# Substitutions in a minibinder against a SEC-C domain-containing protein

Our target was a SEC-C domain-containing protein from an Anaerolineae bacterium: MMKISPNAPCPCGRGLKYKKCCGALHRGQPAVTPEDLMRSRYSAYALKNVAYIMKTTHPLSPHYQANPAAWEAQLKIFCDTTRFEKLNVLSTQKGSTPDEGYVTYRATMFQGTRDISSTERSLFRRLQGRWLYVEGK

We started from this 93-residue minibinder: SNTPKINQAAVRVAVLEMDPSFKNASPELRRLYKKFKKKIKKDPEAKELMEALRKARSYEEFNKVLEKYRDVLEKYRDELKEIAKVIEKEFHQ

Predicted starting complex, target first:
Amino acid sequence: MMKISPNAPCPCGRGLKYKKCCGALHRGQPAVTPEDLMRSRYSAYALKNVAYIMKTTHPLSPHYQANPAAWEAQLKIFCDTTRFEKLNVLSTQKGSTPDEGYVTYRATMFQGTRDISSTERSLFRRLQGRWLYVEGK
Amino acid sequence: SNTPKINQAAVRVAVLEMDPSFKNASPELRRLYKKFKKKIKKDPEAKELMEALRKARSYEEFNKVLEKYRDVLEKYRDELKEIAKVIEKEFHQ
């Protein structure tokens, strides 16, 4: 995990200091909304906090890998080779129940000179009171 | 025998009914899951495994449970694989 000053701007781009934004979630405060979780996961990617990415992935997600060492290694490679420039949250949408929600966002990202920016509509579900990432489309 | 695929299947089956998407589960998935629940009701070690997986809240806790109950996982290998295939088909859209 990269070191970041608690007073630095949060990587998620919300305009708050890291310690008062995604940093609180990285220290163990539960996400209140799917958007808060999504922003905290983006910040985790940007800071190479691979443990947080794995911890916040829903067990029913197709992205939940059974082999933790291989999953961790793949996430480290992605974080090490990717520059995370900007996050724009475009919309949020409630799911069919209060324990389901969607966040649509655009992440501006590069691997070397290659632009790999993407827009994703991410599904989140609450399991035992915890918001977790399921998948994007 | 206790491959990553079986470990993943066990975790998915254990959390299935706690997930909000279960209310939309097909009759096929509900039937398979109900049949599995009836089988493990008669097997105290299998009940312990499922309950422990449901209490686990981290990847590390899941892995500790899966290692502790590896013989039970092998015993129910085919049932877990069958249910996990249907979960993937219905929940991965």

Let's first look at the site. It centered on a target loop running from His58 to Asn67, with a second patch from Arg125 to Arg130. The binder's first helix lay along that loop, and its last helix sat close by.

Every structure and binding effect here was computed, not measured. Each variant was compared with the baseline, the best design up to that point.

## R12W and R57F

With this pair, the modelled interaction got weaker. The binder's Arg12 had hydrogen-bonded to the backbone of target Pro59 and Ser61 and rested against Leu60, while its Arg57 lay near the like-charged target Arg130. The variant could not be placed reliably, so its contacts were unknown.

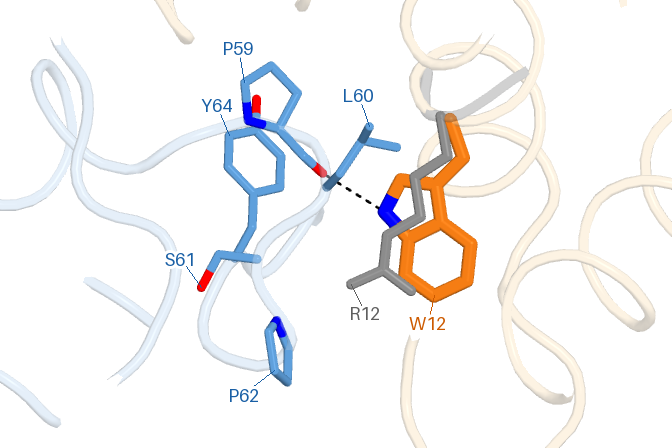
R12W near target Pro59, Leu60 and Ser61, with the old side chain gray, the new one orange and target residues blue. The close-ups each come from a single predicted structure, whose polar contacts are dashed; the text counts only contacts that most of the models share.

## Q8L and F91Y

Predicted affinity rose sharply. The binder's Leu8 gave up glutamine's hydrogen bond to the target Tyr64 backbone, but packed against Tyr64 as well as Ala66. Binder Tyr91 settled on target Leu60, where phenylalanine had only grazed Arg125 and Glu135, and binder Ile87 also reached Leu60. Better nonpolar packing plausibly helped, though neither substitution can take sole credit. Both entered the baseline.

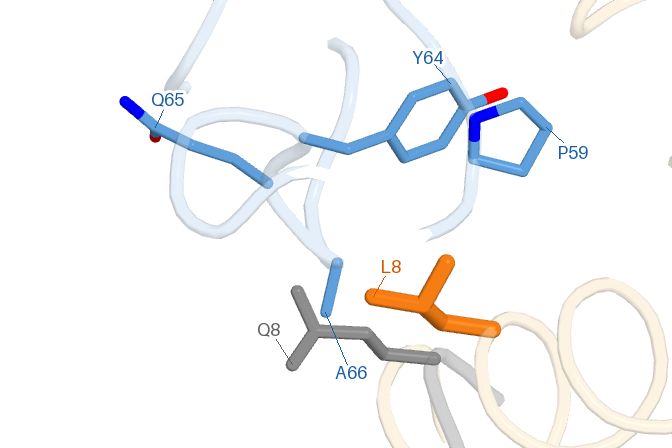
Q8L beside target Tyr64 and Ala66.

## I87M

This substitution was strongly disfavored by the calculation. The binder's Ile87 had packed against target Leu60, which methionine hardly reached. Isoleucine's shape, branched close to the backbone, probably suited that spot better than a flexible chain.

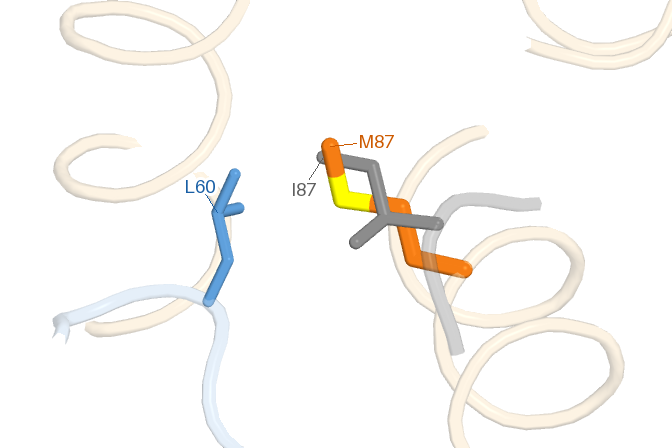
I87M next to target Leu60.

## F62Y

Here the modelled interaction got stronger, and the baseline took on Tyr62. The binder's phenylalanine had brushed target Tyr64; tyrosine brushed target Pro59 too, while binder Tyr59 lost touch with target Met54. No hydrogen bond appeared for the new hydroxyl, and these light contacts left the gain largely unexplained.

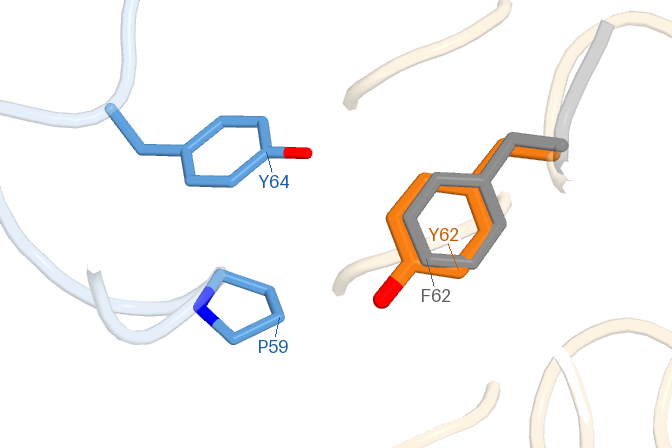
F62Y near target Pro59 and Tyr64.

## Y59M and H92N

This variant underperformed badly in silico. The binder's Met59 kept tyrosine's packing on target Tyr64, Pro68 and Trp71, but lost its hydrogen bonds to the Gln65 and Ala66 backbone. Binder Asn92 retained only target Pro62, losing histidine's contact with Ser61 and its hydrogen bond to the Leu60 backbone. Binder Ile87 also left Leu60, so several losses could have contributed.

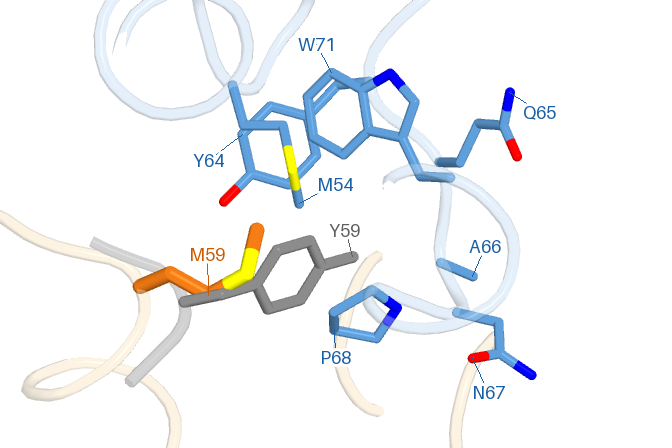
Y59M among target Tyr64, Gln65, Ala66, Pro68 and Trp71.

## S21D

S21D was predicted to weaken binding. Like serine, the binder's Asp21 lay against target Arg125, and it added a salt bridge. However, binder Asp19, which already paired with that arginine, lost its hydrogen bond and packing with target His58. The new charge may have disturbed an arrangement worth more than the extra bridge.

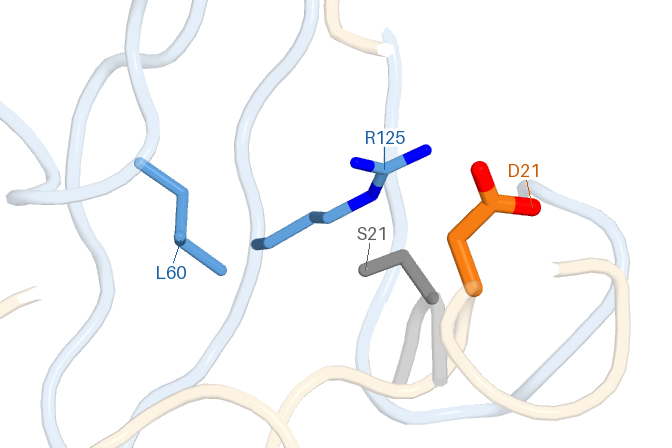
S21D beside target Arg125 and Leu60.

## L8H and V11I

Predicted affinity fell. The binder's His8 kept leucine's packing partners and added a hydrogen bond to the target Tyr64 backbone. Binder Ile11 only skimmed target Pro59, where valine had packed, and binder His92 lost its hydrogen bond to target Leu60. Either substitution may have shifted the fit.

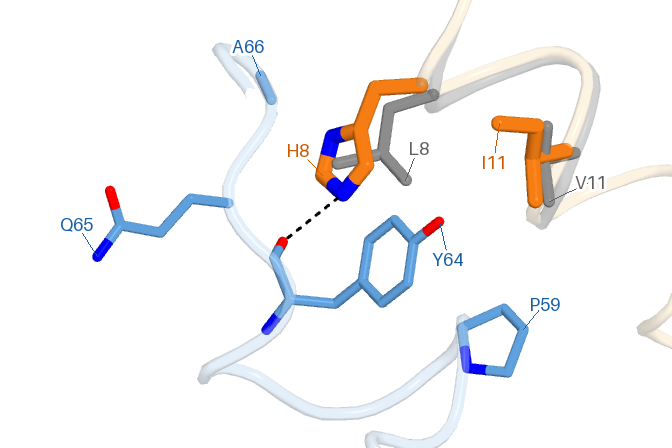
L8H and V11I near target Pro59, Tyr64 and Ala66.

## R54H and I87L

The calculation heavily disfavored this pair. Binder position 54 went from grazing target Gln128 to hydrogen-bonding with it through the binder's backbone. Meanwhile, binder Leu87 made no lasting target contact, and binder His92 lost its bond to target Leu60. Given I87M, losing isoleucine's fit against Leu60 was a likely contributor.

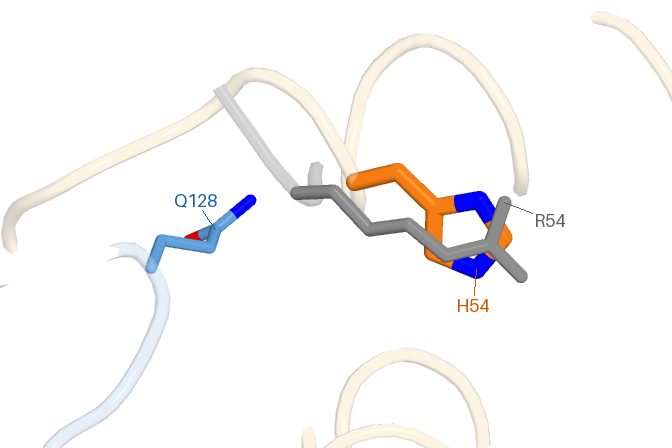
R54H next to target Gln128.

## L8M

On its own, L8M underperformed in silico. The binder's methionine touched target Tyr64 and Ala66 just as leucine had, so the contacts did not explain the drop. Perhaps the more flexible side chain cost more to hold in place.

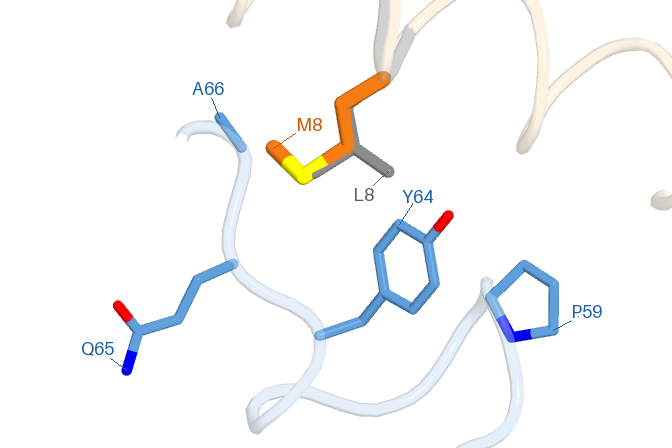
L8M beside target Tyr64 and Ala66.

## I6L and Y59P

This pair was predicted to strengthen binding and joined the baseline. Binder position 6 had no lasting target contact before or after. The binder's new Pro59 traded tyrosine's hydrogen bonds and broad packing for contact with target Met54.

Elsewhere, binder Leu16 reached target Leu60, binder Val15 moved from Leu60 to target Pro59, and binder Tyr62 packed on that same proline. Proline often suits the start of a helix and may have helped seat the binder's last one, although I6L could have contributed. Evidently the binder's tyrosine contacts at position 59 were dispensable.

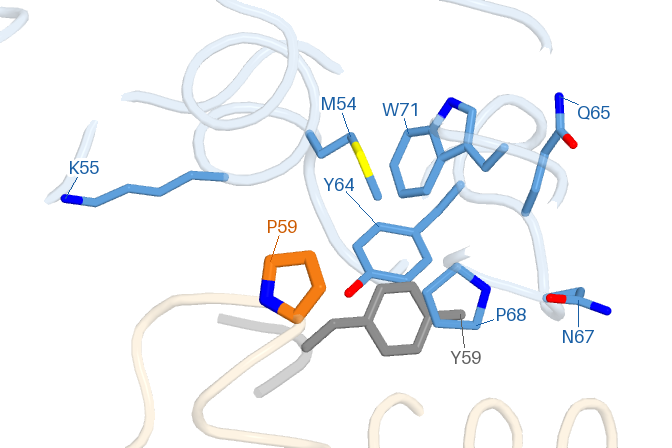
Y59P near target Met54, Tyr64, Pro68 and Trp71.

## R12S

The modelled interaction got far weaker, and the binder adopted a different pose. Its Ser12 merely brushed target Ile77, replacing arginine's packing on Leu60 and hydrogen bonds to the target Pro59 and Ser61 backbone. This lone substitution suggested that arginine's long reach and hydrogen-bond donors anchored the binder to the loop.

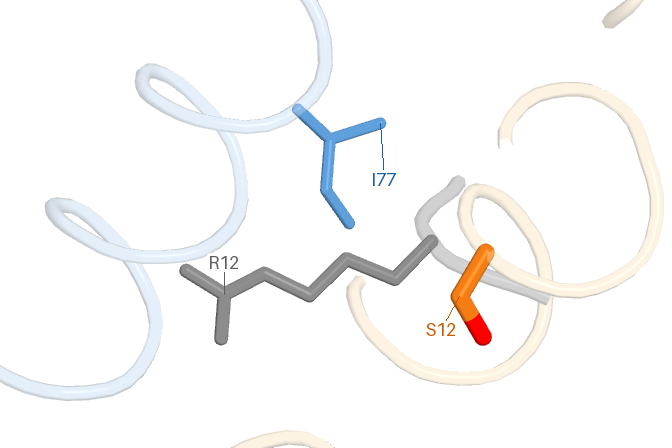
R12S near target Ile77, with the old binder laid onto the new pose.

## V15Y

Tyrosine here was disfavored by the calculation. It kept the binder valine's contacts with target Pro59 and Leu127 and added Gln128, but binder Tyr62 lost its packing on target Pro59. The larger ring may have crowded a spot suited to a compact side chain.

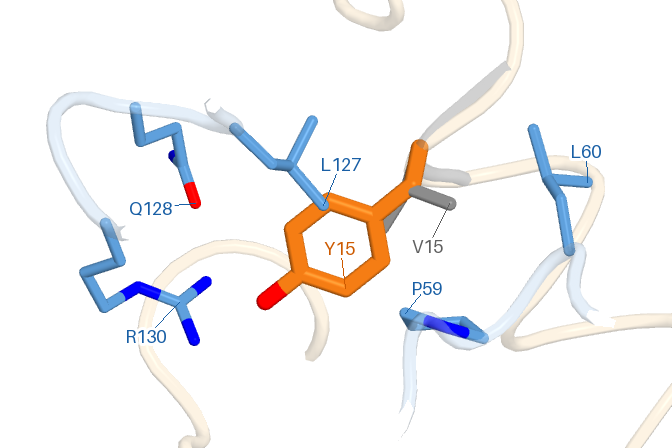
V15Y among target Pro59, Leu127 and Gln128.

## R12Y and R54S

Predicted affinity fell steeply, and no trustworthy pose emerged. In the baseline, binder Arg12 had gripped the target loop, and the backbone of binder Arg54 had bonded to target Gln128. Given R12S, I would suspect the loss of Arg12, though R54S was never tested alone.

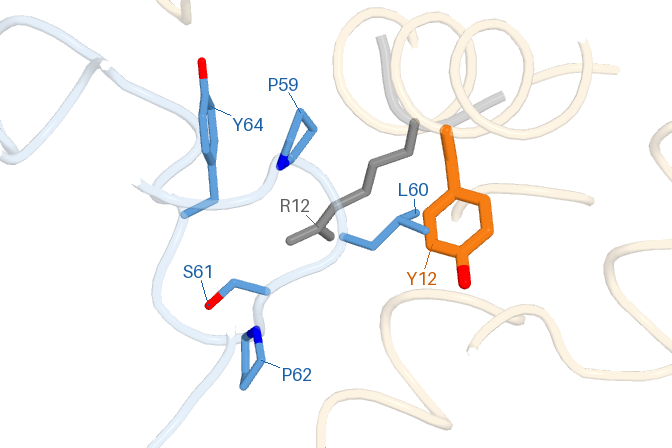
R12Y near target Pro59, Leu60 and Ser61, with the variant laid onto the earlier design's pose.

## R12F and N63V

This variant fell far short of the baseline in silico, and its placement was uncertain. The binder's Asn63 had only grazed target Pro68, whereas its Arg12 had hydrogen-bonded to the loop. A phenylalanine side chain cannot donate such bonds, making R12F the likelier cause.

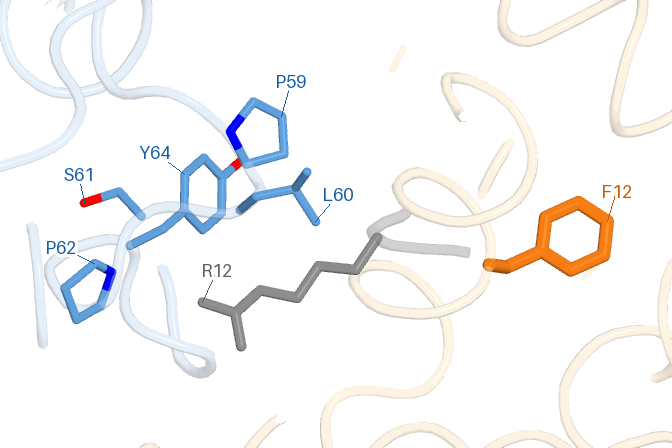
R12F near target Pro59, Leu60 and Ser61, with the variant laid onto the earlier design's pose.

## L8Y and D19E

Together, these were predicted to weaken binding greatly. The binder's Tyr8 added packing on target Gln65 and a hydrogen bond to the Tyr64 backbone. Binder Glu19 kept aspartate's hydrogen bond to target His58 and salt bridge with Arg125, but no longer packed against either. Binder Val11 and Leu16 also lost contact with the loop, suggesting that one or both larger side chains unseated the first helix.

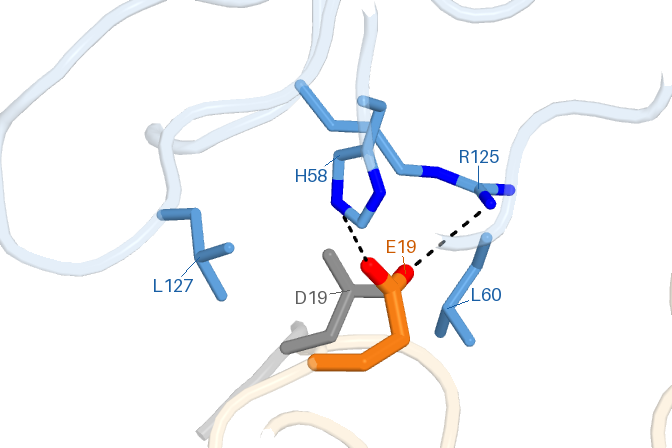
D19E among target His58, Leu60 and Arg125.

## M18K

Predicted affinity was essentially unchanged, so the baseline stood. The binder's Lys18 lay against target Gln128 as methionine had, probably because both offer a long, flexible chain.

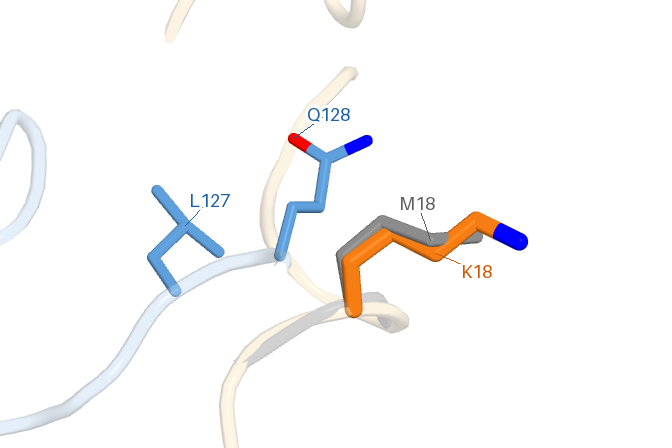
M18K beside target Leu127 and Gln128.

## P4D and S21A

The calculation neither favored nor disfavored this pair, and it was not kept. The binder's Asp4 preserved proline's contacts with target Ala66 and Asn67 and added a hydrogen bond to Asn67. Binder Ala21 rested on target Arg125 as serine had. Both positions seemed tolerant of these swaps, unless their effects cancelled.

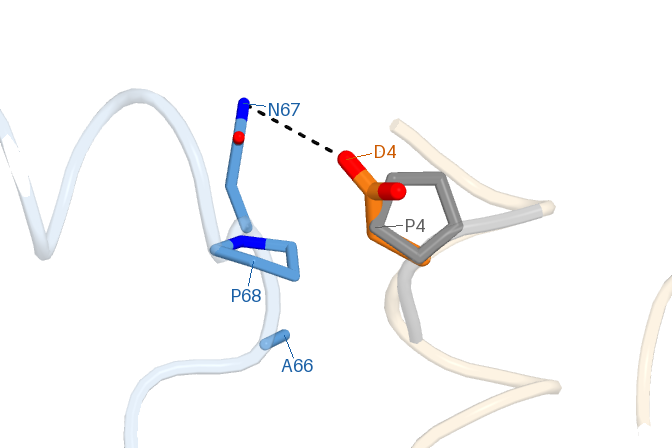
P4D near target Ala66 and Asn67.

## R57E

The modelled interaction held about level, leaving the baseline in place. The binder's Glu57 turned a like-charge encounter with target Arg130 into a salt bridge. However, binder Arg54 lost its backbone bond to target Gln128, and binder Pro20 left target Arg126. Those losses may have offset the gain, or the bridge may have been worth little in competition with water.

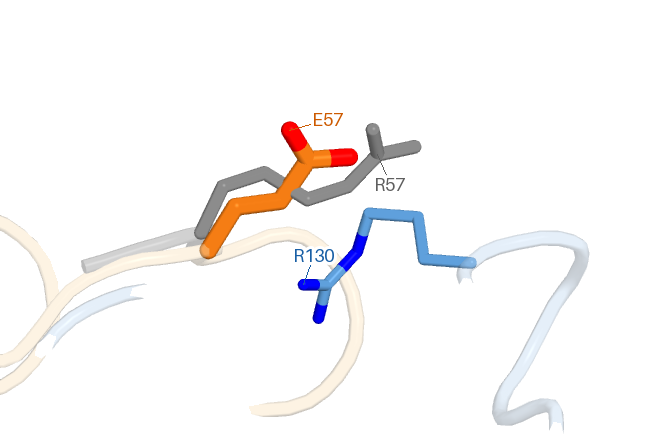
R57E next to target Arg130.

## The resulting design

The best design carried I6L, Q8L, Y59P, F62Y and F91Y. It far outperformed the start in silico, with a confidently modelled interface.

Its sequence was: SNTPKLNLAAVRVAVLEMDPSFKNASPELRRLYKKFKKKIKKDPEAKELMEALRKARSPEEYNKVLEKYRDVLEKYRDELKEIAKVIEKEYHQ

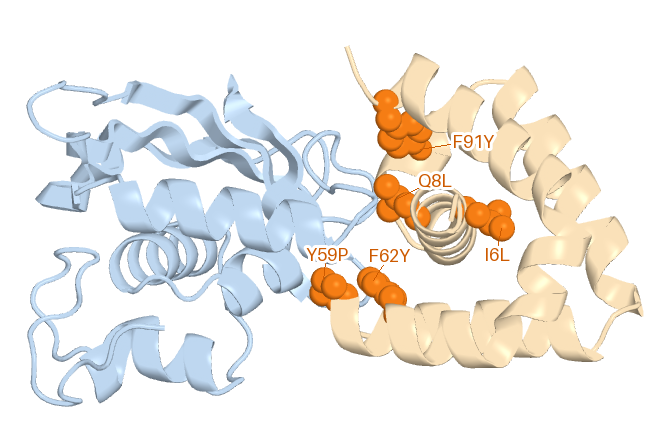
The final complex, with the target pale blue, the binder pale orange and side chains that differ from the start as orange spheres.

## What this target wants from a binder

The predictions favored a close fit around the target's His58 to Tyr64 stretch. Binder Arg12 was the clearest anchor, bonding to the loop's backbone, and every variant replacing it lost the pose. Binder Asp19 linked target His58 and Arg125, while binder His92 bonded to the Leu60 backbone, though neither was tested alone.

Around these polar contacts, the calculation favored well-fitted packing. The binder's Leu16, Ile87 and Tyr91 covered target Leu60; its Val11, Val15 and Tyr62 met target Pro59; and its Leu8 lay on target Tyr64 and Ala66. Proline at binder position 59, against target Met54, belonged to a favored pair.

The things to avoid, on these predictions, were replacing the binder's Arg12 or Ile87, putting a large ring at 15, using longer or bulkier side chains at 8, and adding an acid at 21. Binder positions 18 and 57 tolerated a change of charge, but extra salt bridges and hydrogen bonds did not by themselves ensure higher predicted affinity.